The starting design is a 121-residue nanobody modelled against a C4-dehydrogenating lytic cellulose monooxygenase from leotiomyceta fungi. It sits mainly on the target's loops, with its CDR3 also reaching a patch of strands.

Target sequence: MKSSALLPLLSSGVLAHYFFPNTVVNGVQSAEWEFIRETNNNPGAEPVEDLSSTFLRCFEKPGRPPSAVLPVTAGSTVGFTSSNSMGHPGPVLFYMARVPDGEDVTTWDPVGDVWFKIDQHGDLGGPYPAFETEMREISTTIPKTLPNGDYLLRAEHIGLHAYGTPQFYIACAQVEVSGGGNGTPGPLVAFPGEYSKEDPGLAVNIYAASQRYEYPGPEVWSG

Starting nanobody: QVQLVESGGGLVQAGGSLRLSCAASGFTFSRSPMWWYRQAPGKEREWVAAISPGGFATWYADSVKGRFTISRDNAKNTVYLQMNSLKPEDTAVYYCNVKKLGKNYGVVDYWGQGTQVTVSA

Computed backbone of the complex, before any changes:
Amino acid sequence: MKSSALLPLLSSGVLAHYFFPNTVVNGVQSAEWEFIRETNNNPGAEPVEDLSSTFLRCFEKPGRPPSAVLPVTAGSTVGFTSSNSMGHPGPVLFYMARVPDGEDVTTWDPVGDVWFKIDQHGDLGGPYPAFETEMREISTTIPKTLPNGDYLLRAEHIGLHAYGTPQFYIACAQVEVSGGGNGTPGPLVAFPGEYSKEDPGLAVNIYAASQRYEYPGPEVWSG
Amino acid sequence: QVQLVESGGGLVQAGGSLRLSCAASGFTFSRSPMWWYRQAPGKEREWVAAISPGGFATWYADSVKGRFTISRDNAKNTVYLQMNSLKPEDTAVYYCNVKKLGKNYGVVDYWGQGTQVTVSA
Repeated sequence: MKSSALLPLLSSGVLAHYFFPNTVVNGVQSAEWEFIRETNNNPGAEPVEDLSSTFLRCFEKPGRPPSAVLPVTAGSTVGFTSSNSMGHPGPVLFYMARVPDGEDVTTWDPVGDVWFKIDQHGDLGGPYPAFETEMREISTTIPKTLPNGDYLLRAEHIGLHAYGTPQFYIACAQVEVSGGGNGTPGPLVAFPGEYSKEDPGLAVNIYAASQRYEYPGPEVWSG
Repeated sequence: QVQLVESGGGLVQAGGSLRLSCAASGFTFSRSPMWWYRQAPGKEREWVAAISPGGFATWYADSVKGRFTISRDNAKNTVYLQMNSLKPEDTAVYYCNVKKLGKNYGVVDYWGQGTQVTVSA
């Protein structure tokens, strides 16, 4: 029999909720919501928990003020600051969606199979899921061969501290990519739609699991 | 820099007990999961036990379940392995381990020097 979690939900640091209001590029932190679509959980910081919700796309606040477009170079790192210490154990995932020609990145609604995964990390390996906590920033590198254009960059941290109730902390930056290449991003998936309650990386009790963590969603396209 | 120092190994008769300690420094111990591994002569290093950052969840390899107990004291930056009902097949060098995300988000393992446990028949 595997170990039992005695009190996995009791920690002064692990109950904090958060949102991602700032980008960081080359050590320069943006103003709040400058390049990130303001999320519906500002200021309450509640996660998305409903896998059928359209908030799984970008968690956008209805009626949000417009945000600007962040110029980025393929191969560069983009950070997302957290409003609070990220006390929940769980993976970090990044997706991008290409804004179709003729659409405005500042208003485009990313409906349909438009998302490809560019990064997933956080699991420390070993024979069971294990994660660091208390991060104040998550970041990713834009794939070097990504075609130039306008994209949404979706940052996601999934809190797995409450078995059966994964918590999704999501924000989308609006980016214009230059210096890229001729890559073919994929596989393409939809939010909502890609995640299910039965996914091994979502339906896991991280305090009792005896197998390696399996990230939800499609395989990573690394360019 | 990350440093792990194991102690408490030794020679013990089968059925006996030992308690291993691992003193940790150079990282935020209370926010990090911790592991014990062991390596018997001529064998690959194998996982033994693991403990969550808060110490509330523990995991064990099947070969030691019910006999070994991992614990931690976050105030002392120390992880422990209590080994009871020792068997000759428990003879190995025991290593404390921490895993951290590197700059590229790859996992970097840090190991102590190890402490020898020898269980005589």

Numbering is sequential along each chain and follows no antibody scheme. The binder's Pro33, Trp35, Lys99, Leu101 and Val107 gather around target Leu124. Binder Trp47 rests on target Pro127, and Trp59 lies against target Tyr128 and Tyr207. Binder Lys100 forms a salt bridge with target Glu132, while Tyr105 meets the target's strands at His121 and Ser139.

All structures and binding effects here are computational predictions, with no experiments behind them. Each round mutates the reference, meaning the best design so far.

Q: What does Pro33Ala do in CDR1?

A: It is predicted to bind better and becomes the reference. Proline touched target Leu124 and Ala130, whereas alanine keeps no stable contact. Binder Trp35 also leaves Leu124, while Leu101 gains target Glu132. These contacts do not readily explain the improvement.

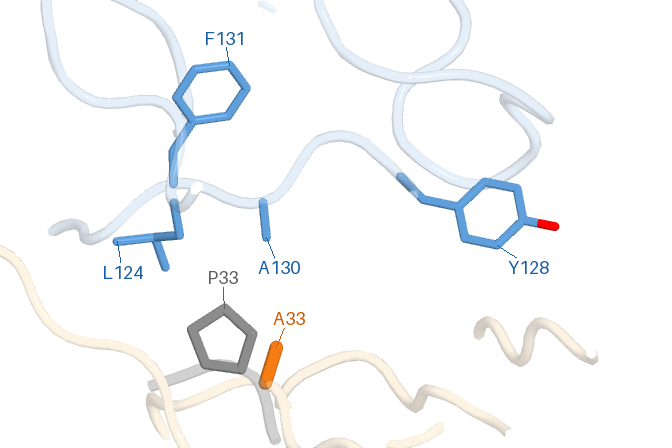
Pro33Ala is shown with the old side chain in gray, the new one in orange, and target Leu124, Tyr128, Ala130 and Phe131 in blue. Each close-up shows one of several predicted models, with close polar atoms joined by dashes; the discussion ignores those that don't recur across predictions.

Q: How does Leu101Glu in CDR3 fare?

A: It scores far below the reference, so leucine stays. Leu101 lay against target Gly122, Leu124 and Glu132, and the mutant has no reliably modelled placement. A negative charge probably suits neither the nonpolar Leu124 nor the acidic Glu132.

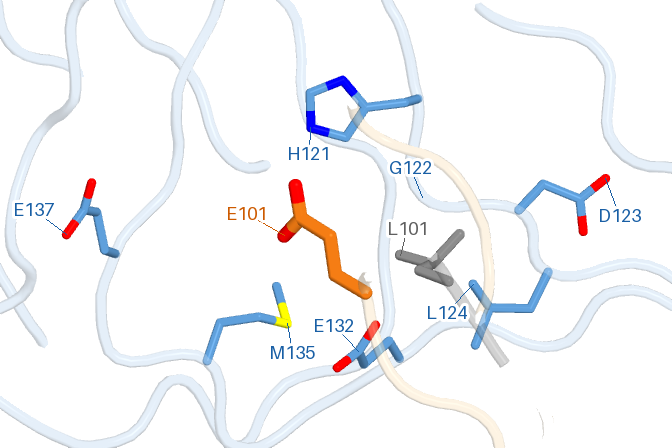
Leu101Glu is shown near target residues including Gly122, Leu124 and Glu132.

Q: What happens with Arg31Gly + Tyr105Phe?

A: The pair is expected to enhance affinity, and both mutations are kept. In CDR1, Arg31 leaned on target Glu134, while Gly31 makes a backbone-to-backbone hydrogen bond with target Thr133. Binder Thr28 now touches Glu134, Ser30 hydrogen-bonds to it, and Trp35 bonds to the backbone of target Gly126. Glycine's flexibility may let the loop settle closer.

In CDR3, Phe105 gives up tyrosine's hydrogen bonds to target Ser139, but stays against His121 and Ser139 and adds Thr140. Binder Trp59 loses its bond to the backbone of target Ala209, and Leu101 leaves Glu132. Neither mutation can be credited alone.

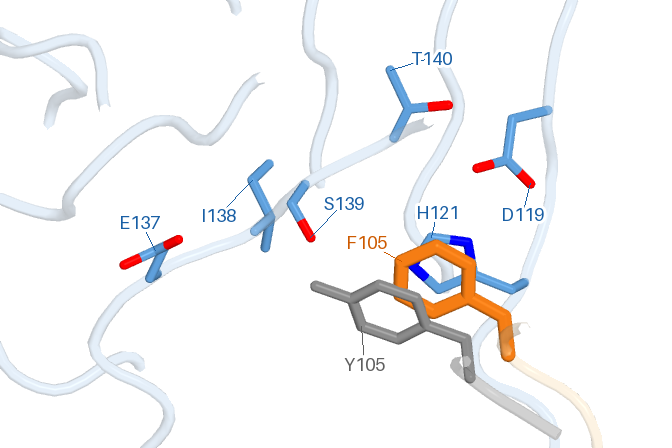
Tyr105Phe is shown beside target residues including His121, Ser139 and Thr140.

Q: What is the effect of Ser30Tyr + Phe105Trp?

A: This variant is predicted to bind worse and is set aside. Tyr30 rests against target Glu134 without serine's hydrogen bond. Trp105 keeps target His121 and Ser139 but loses Thr140, and binder Trp35 no longer bonds to Gly126. Extra bulk at either position could be disturbing the fit.

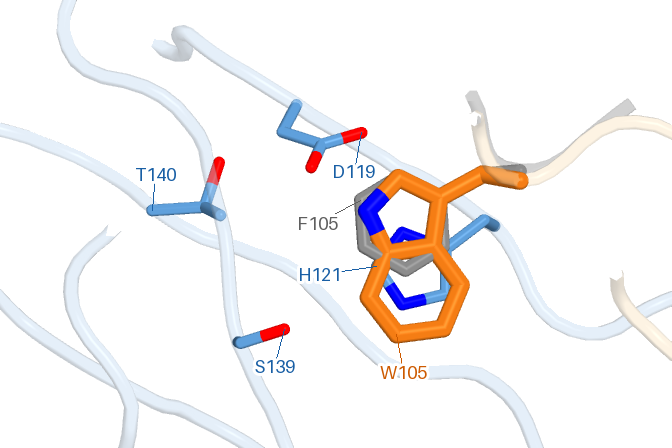
Phe105Trp is shown with target Asp119, His121, Ser139 and Thr140.

Q: How does Thr28Ser + Val107Tyr compare?

A: A large reduction in affinity is expected, and the reference stands. Thr28 in CDR1 touched target Glu134, and Val107 in CDR3 touched target Leu124. The mutant cannot be placed with confidence, so its contacts are unknown. Tyrosine may crowd the cluster around Leu124, though losing threonine's methyl group could also matter.

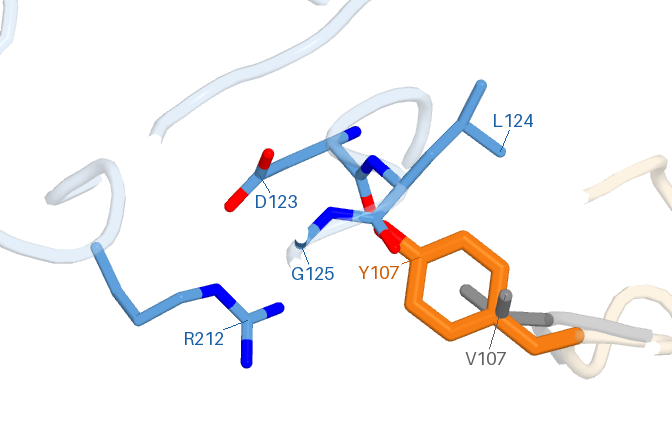
Val107Tyr is laid onto the earlier design's pose, near target Asp123, Leu124, Gly125 and Arg212.

Q: What does Gly31Ser do in CDR1?

A: It scores far below the reference and is dropped. Ser31 touches target Glu134 but lacks the backbone bond to Thr133. Binder Thr28 and Ser30 lose Glu134, and Trp35 loses its bond to Gly126, although Lys99 gains target Gly125. In this sequence context, even a small side chain appears to unseat CDR1.

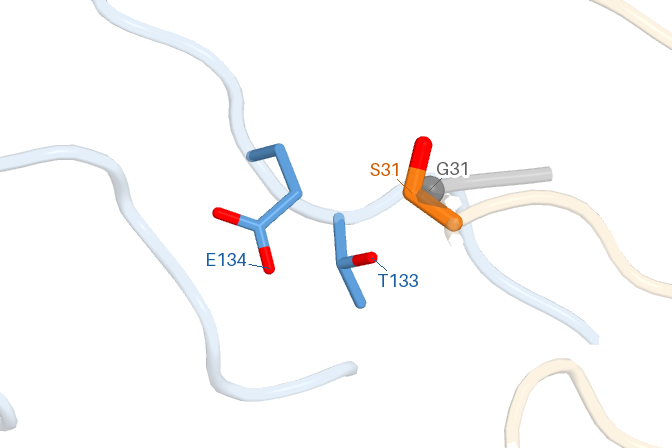
Gly31Ser is shown beside target Thr133 and Glu134.

Q: What about Gly31Ser + Phe105Tyr?

A: The pair is predicted to bind far worse, and neither mutation is kept. Tyrosine recovers the hydrogen bonds to target Ser139 while giving up Thr140. Ser31 only grazes target Thr133 and Glu134, and the same CDR1 contacts vanish as in the previous round. The regained bonds seem unable to offset that loss.

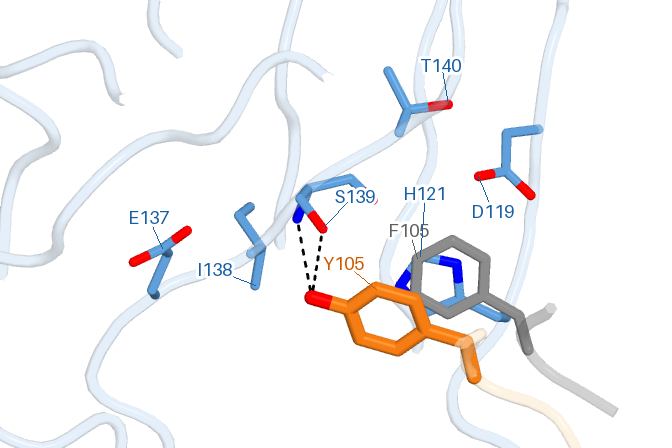
Phe105Tyr is shown among target residues including His121, Ser139 and Thr140.

Q: How does Ser52Asn in CDR2 fare?

A: It scores above the reference and replaces it. Serine had no lasting target contact, and asparagine merely brushes target Tyr207. Elsewhere, however, binder Phe56 now lies against Tyr207, Trp59 regains its bond to the backbone of Ala209, and Trp35 returns to Leu124. The benefit is probably indirect, through the positioning of these aromatic side chains.

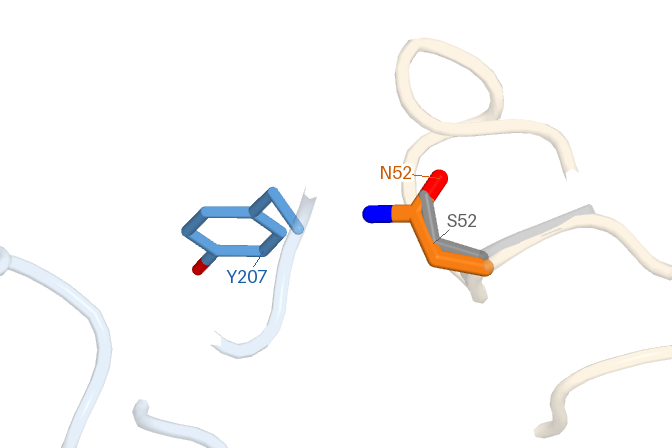
Ser52Asn is shown next to target Tyr207.

Q: What follows from Asn52Phe?

A: It is expected to reduce affinity sharply, so asparagine stays. Where Asn52 skimmed target Tyr207, the ring presses against Pro129, Ala130, Ile206 and Tyr207, and binder Trp59 loses its bond to Ala209. The ring may wedge the surrounding interface out of position, a reminder that broader contact need not mean a better fit.

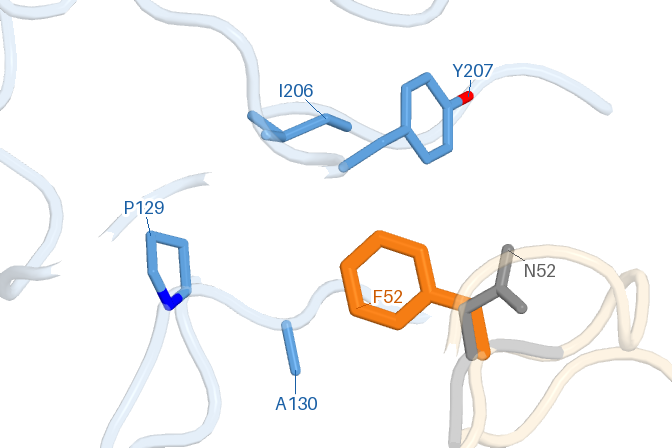
Asn52Phe is shown with target Pro129, Ala130, Ile206 and Tyr207.

Q: What does Gly31Ser + Phe105Tyr do with Asn52 present?

A: It scores below the reference and is not adopted. Tyr105 again trades target Thr140 for hydrogen bonds to Ser139, and binder Leu101 picks up Glu132. But Ser31 lacks the backbone bond to target Thr133, Thr28 and Ser30 leave Glu134, and Trp35 loses its bond to Gly126. Disruption of CDR1 is again the likely cost.

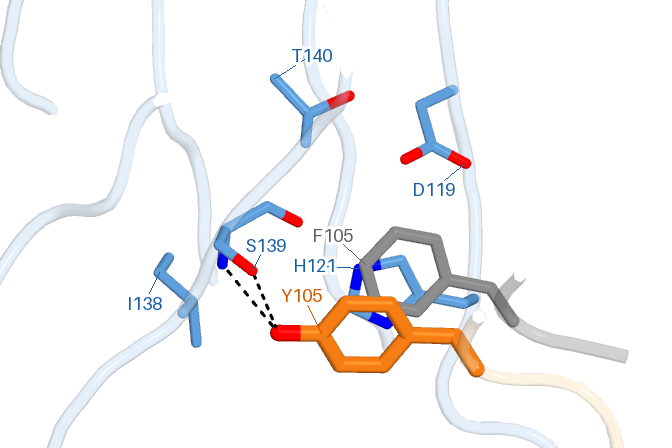
Phe105Tyr is shown near target Asp119, His121, Ile138, Ser139 and Thr140.

Q: How does Lys99Thr + Phe105Ser in CDR3 turn out?

A: It is predicted to bind far worse and is discarded. Lys99 lay against target Leu124, and Phe105 covered target His121, Ser139 and Thr140. No dependable binding arrangement emerges for the mutant. Both shorter side chains offer less nonpolar surface, a plausible cause, but their effects cannot be separated.

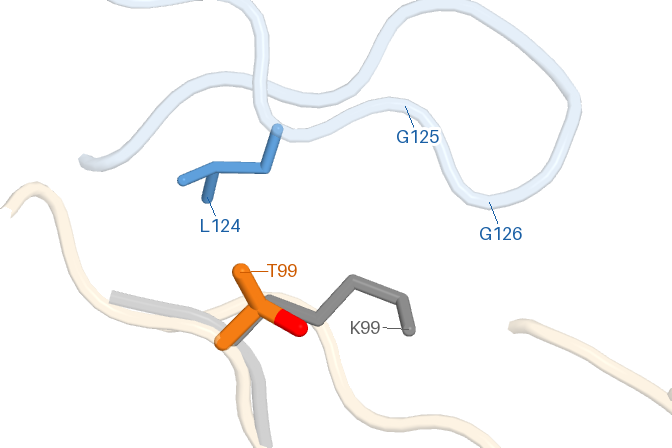
Lys99Thr is laid onto the earlier design's pose, beside target Leu124, Gly125 and Gly126.

Q: What is the effect of Gly106Leu in CDR3?

A: It scores about level with the reference, which is retained. Neither glycine nor leucine engages the target steadily here. Binder Leu101 loses its contact with target Gly122, apparently at little cost.

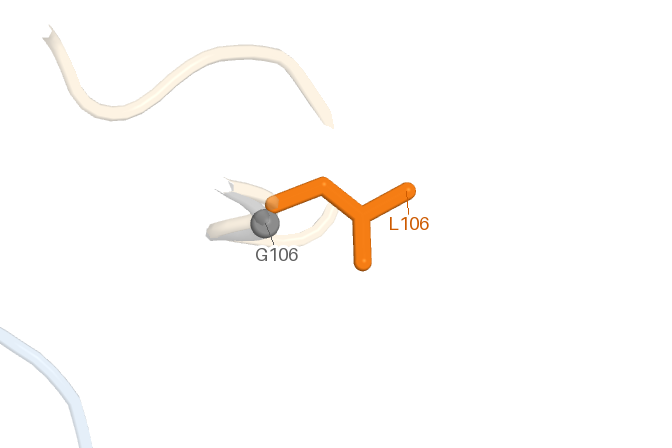
Gly106Leu is shown with no target residue close enough to draw.

Q: What happens with Ala33Pro + Gly106Leu?

A: The pair is expected to enhance affinity and becomes the reference. Ala33 scarcely reached target Ala130, whereas proline nestles against Leu124, Ala130, Phe131 and Glu132. Leu106 still makes no stable contact, and binder Leu101 again leaves Gly122.

Because Gly106Leu alone was neutral, proline probably supplies the gain. This reverses the first round's mutation, suggesting that the intervening changes let the rigid ring fit more fully against the target.

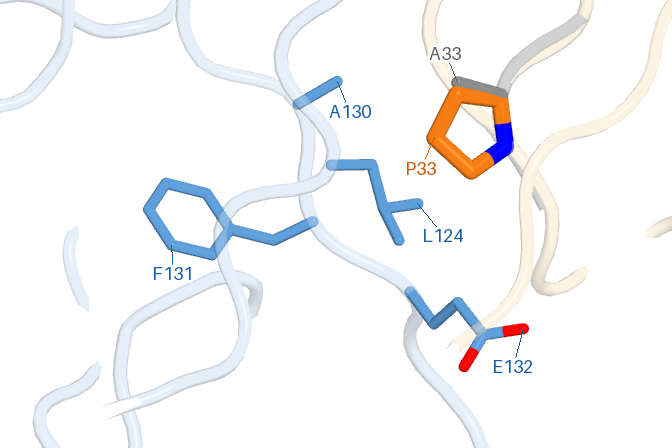
Ala33Pro is shown with target Leu124, Ala130, Phe131 and Glu132.

Q: What does Gly31Ser do with Pro33 and Leu106 present?

A: Predicted binding is essentially unchanged, and the reference keeps glycine. This time Ser31 preserves the backbone bond to target Thr133 and touches Glu134, although binder Thr28 and Ser30 lose that glutamate. Trp35 also keeps its bond to Gly126. Pro33 may steady CDR1 enough to accommodate serine.

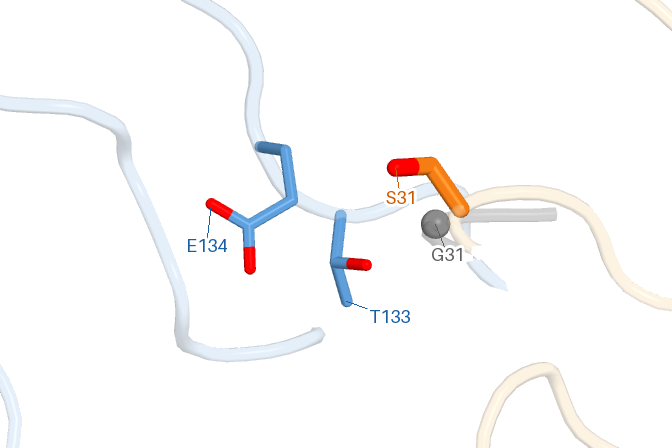
Gly31Ser is shown near target Thr133 and Glu134.

The best design overall carries Arg31Gly + Ser52Asn + Tyr105Phe + Gly106Leu, with the original Pro33 restored. It is predicted to bind far better than the start, and its interface is modelled with confidence.

Final nanobody: QVQLVESGGGLVQAGGSLRLSCAASGFTFSGSPMWWYRQAPGKEREWVAAINPGGFATWYADSVKGRFTISRDNAKNTVYLQMNSLKPEDTAVYYCNVKKLGKNFLVVDYWGQGTQVTVSA

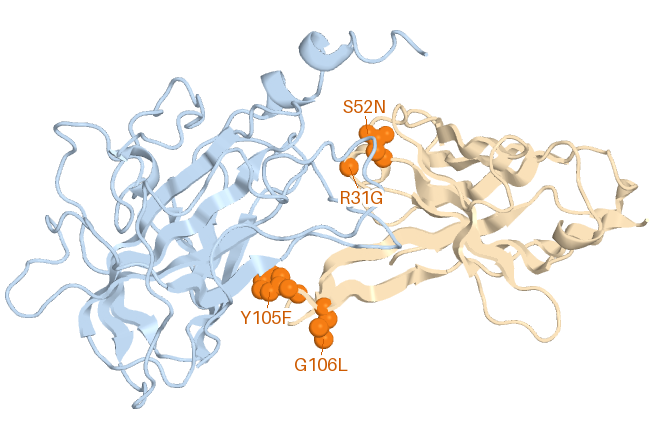
The final complex shows the target in pale blue and the binder in pale orange, with side chains that differ from the start as orange spheres.

The predictions favor a binder that surrounds target Leu124 with nonpolar surface, supplied by Pro33, Trp35, Leu101, Val107 and probably the hydrocarbon stem of Lys99. Nearby, binder Lys100 pairs with target Glu132. The binder's aromatic Trp47, Phe56 and Trp59 cover target Pro127, Tyr128 and Tyr207, apparently helped by a modest, polar asparagine at 52. Phenylalanine at 105 fits the target's strands, though it was never tested as a lone change, and position 106 accepts glycine or leucine.

In CDR1, the predictions favor keeping hydrogen bonds to the backbones of target Thr133 and Gly126, which seem to matter more than which residue meets Glu134. Glycine at 31 is the dependable choice, with serine tolerated only once Pro33 and Leu106 are in place. They disfavor glutamate at 101 and phenylalanine at 52, along with the pairs Ser30Tyr + Phe105Trp, Thr28Ser + Val107Tyr and Lys99Thr + Phe105Ser.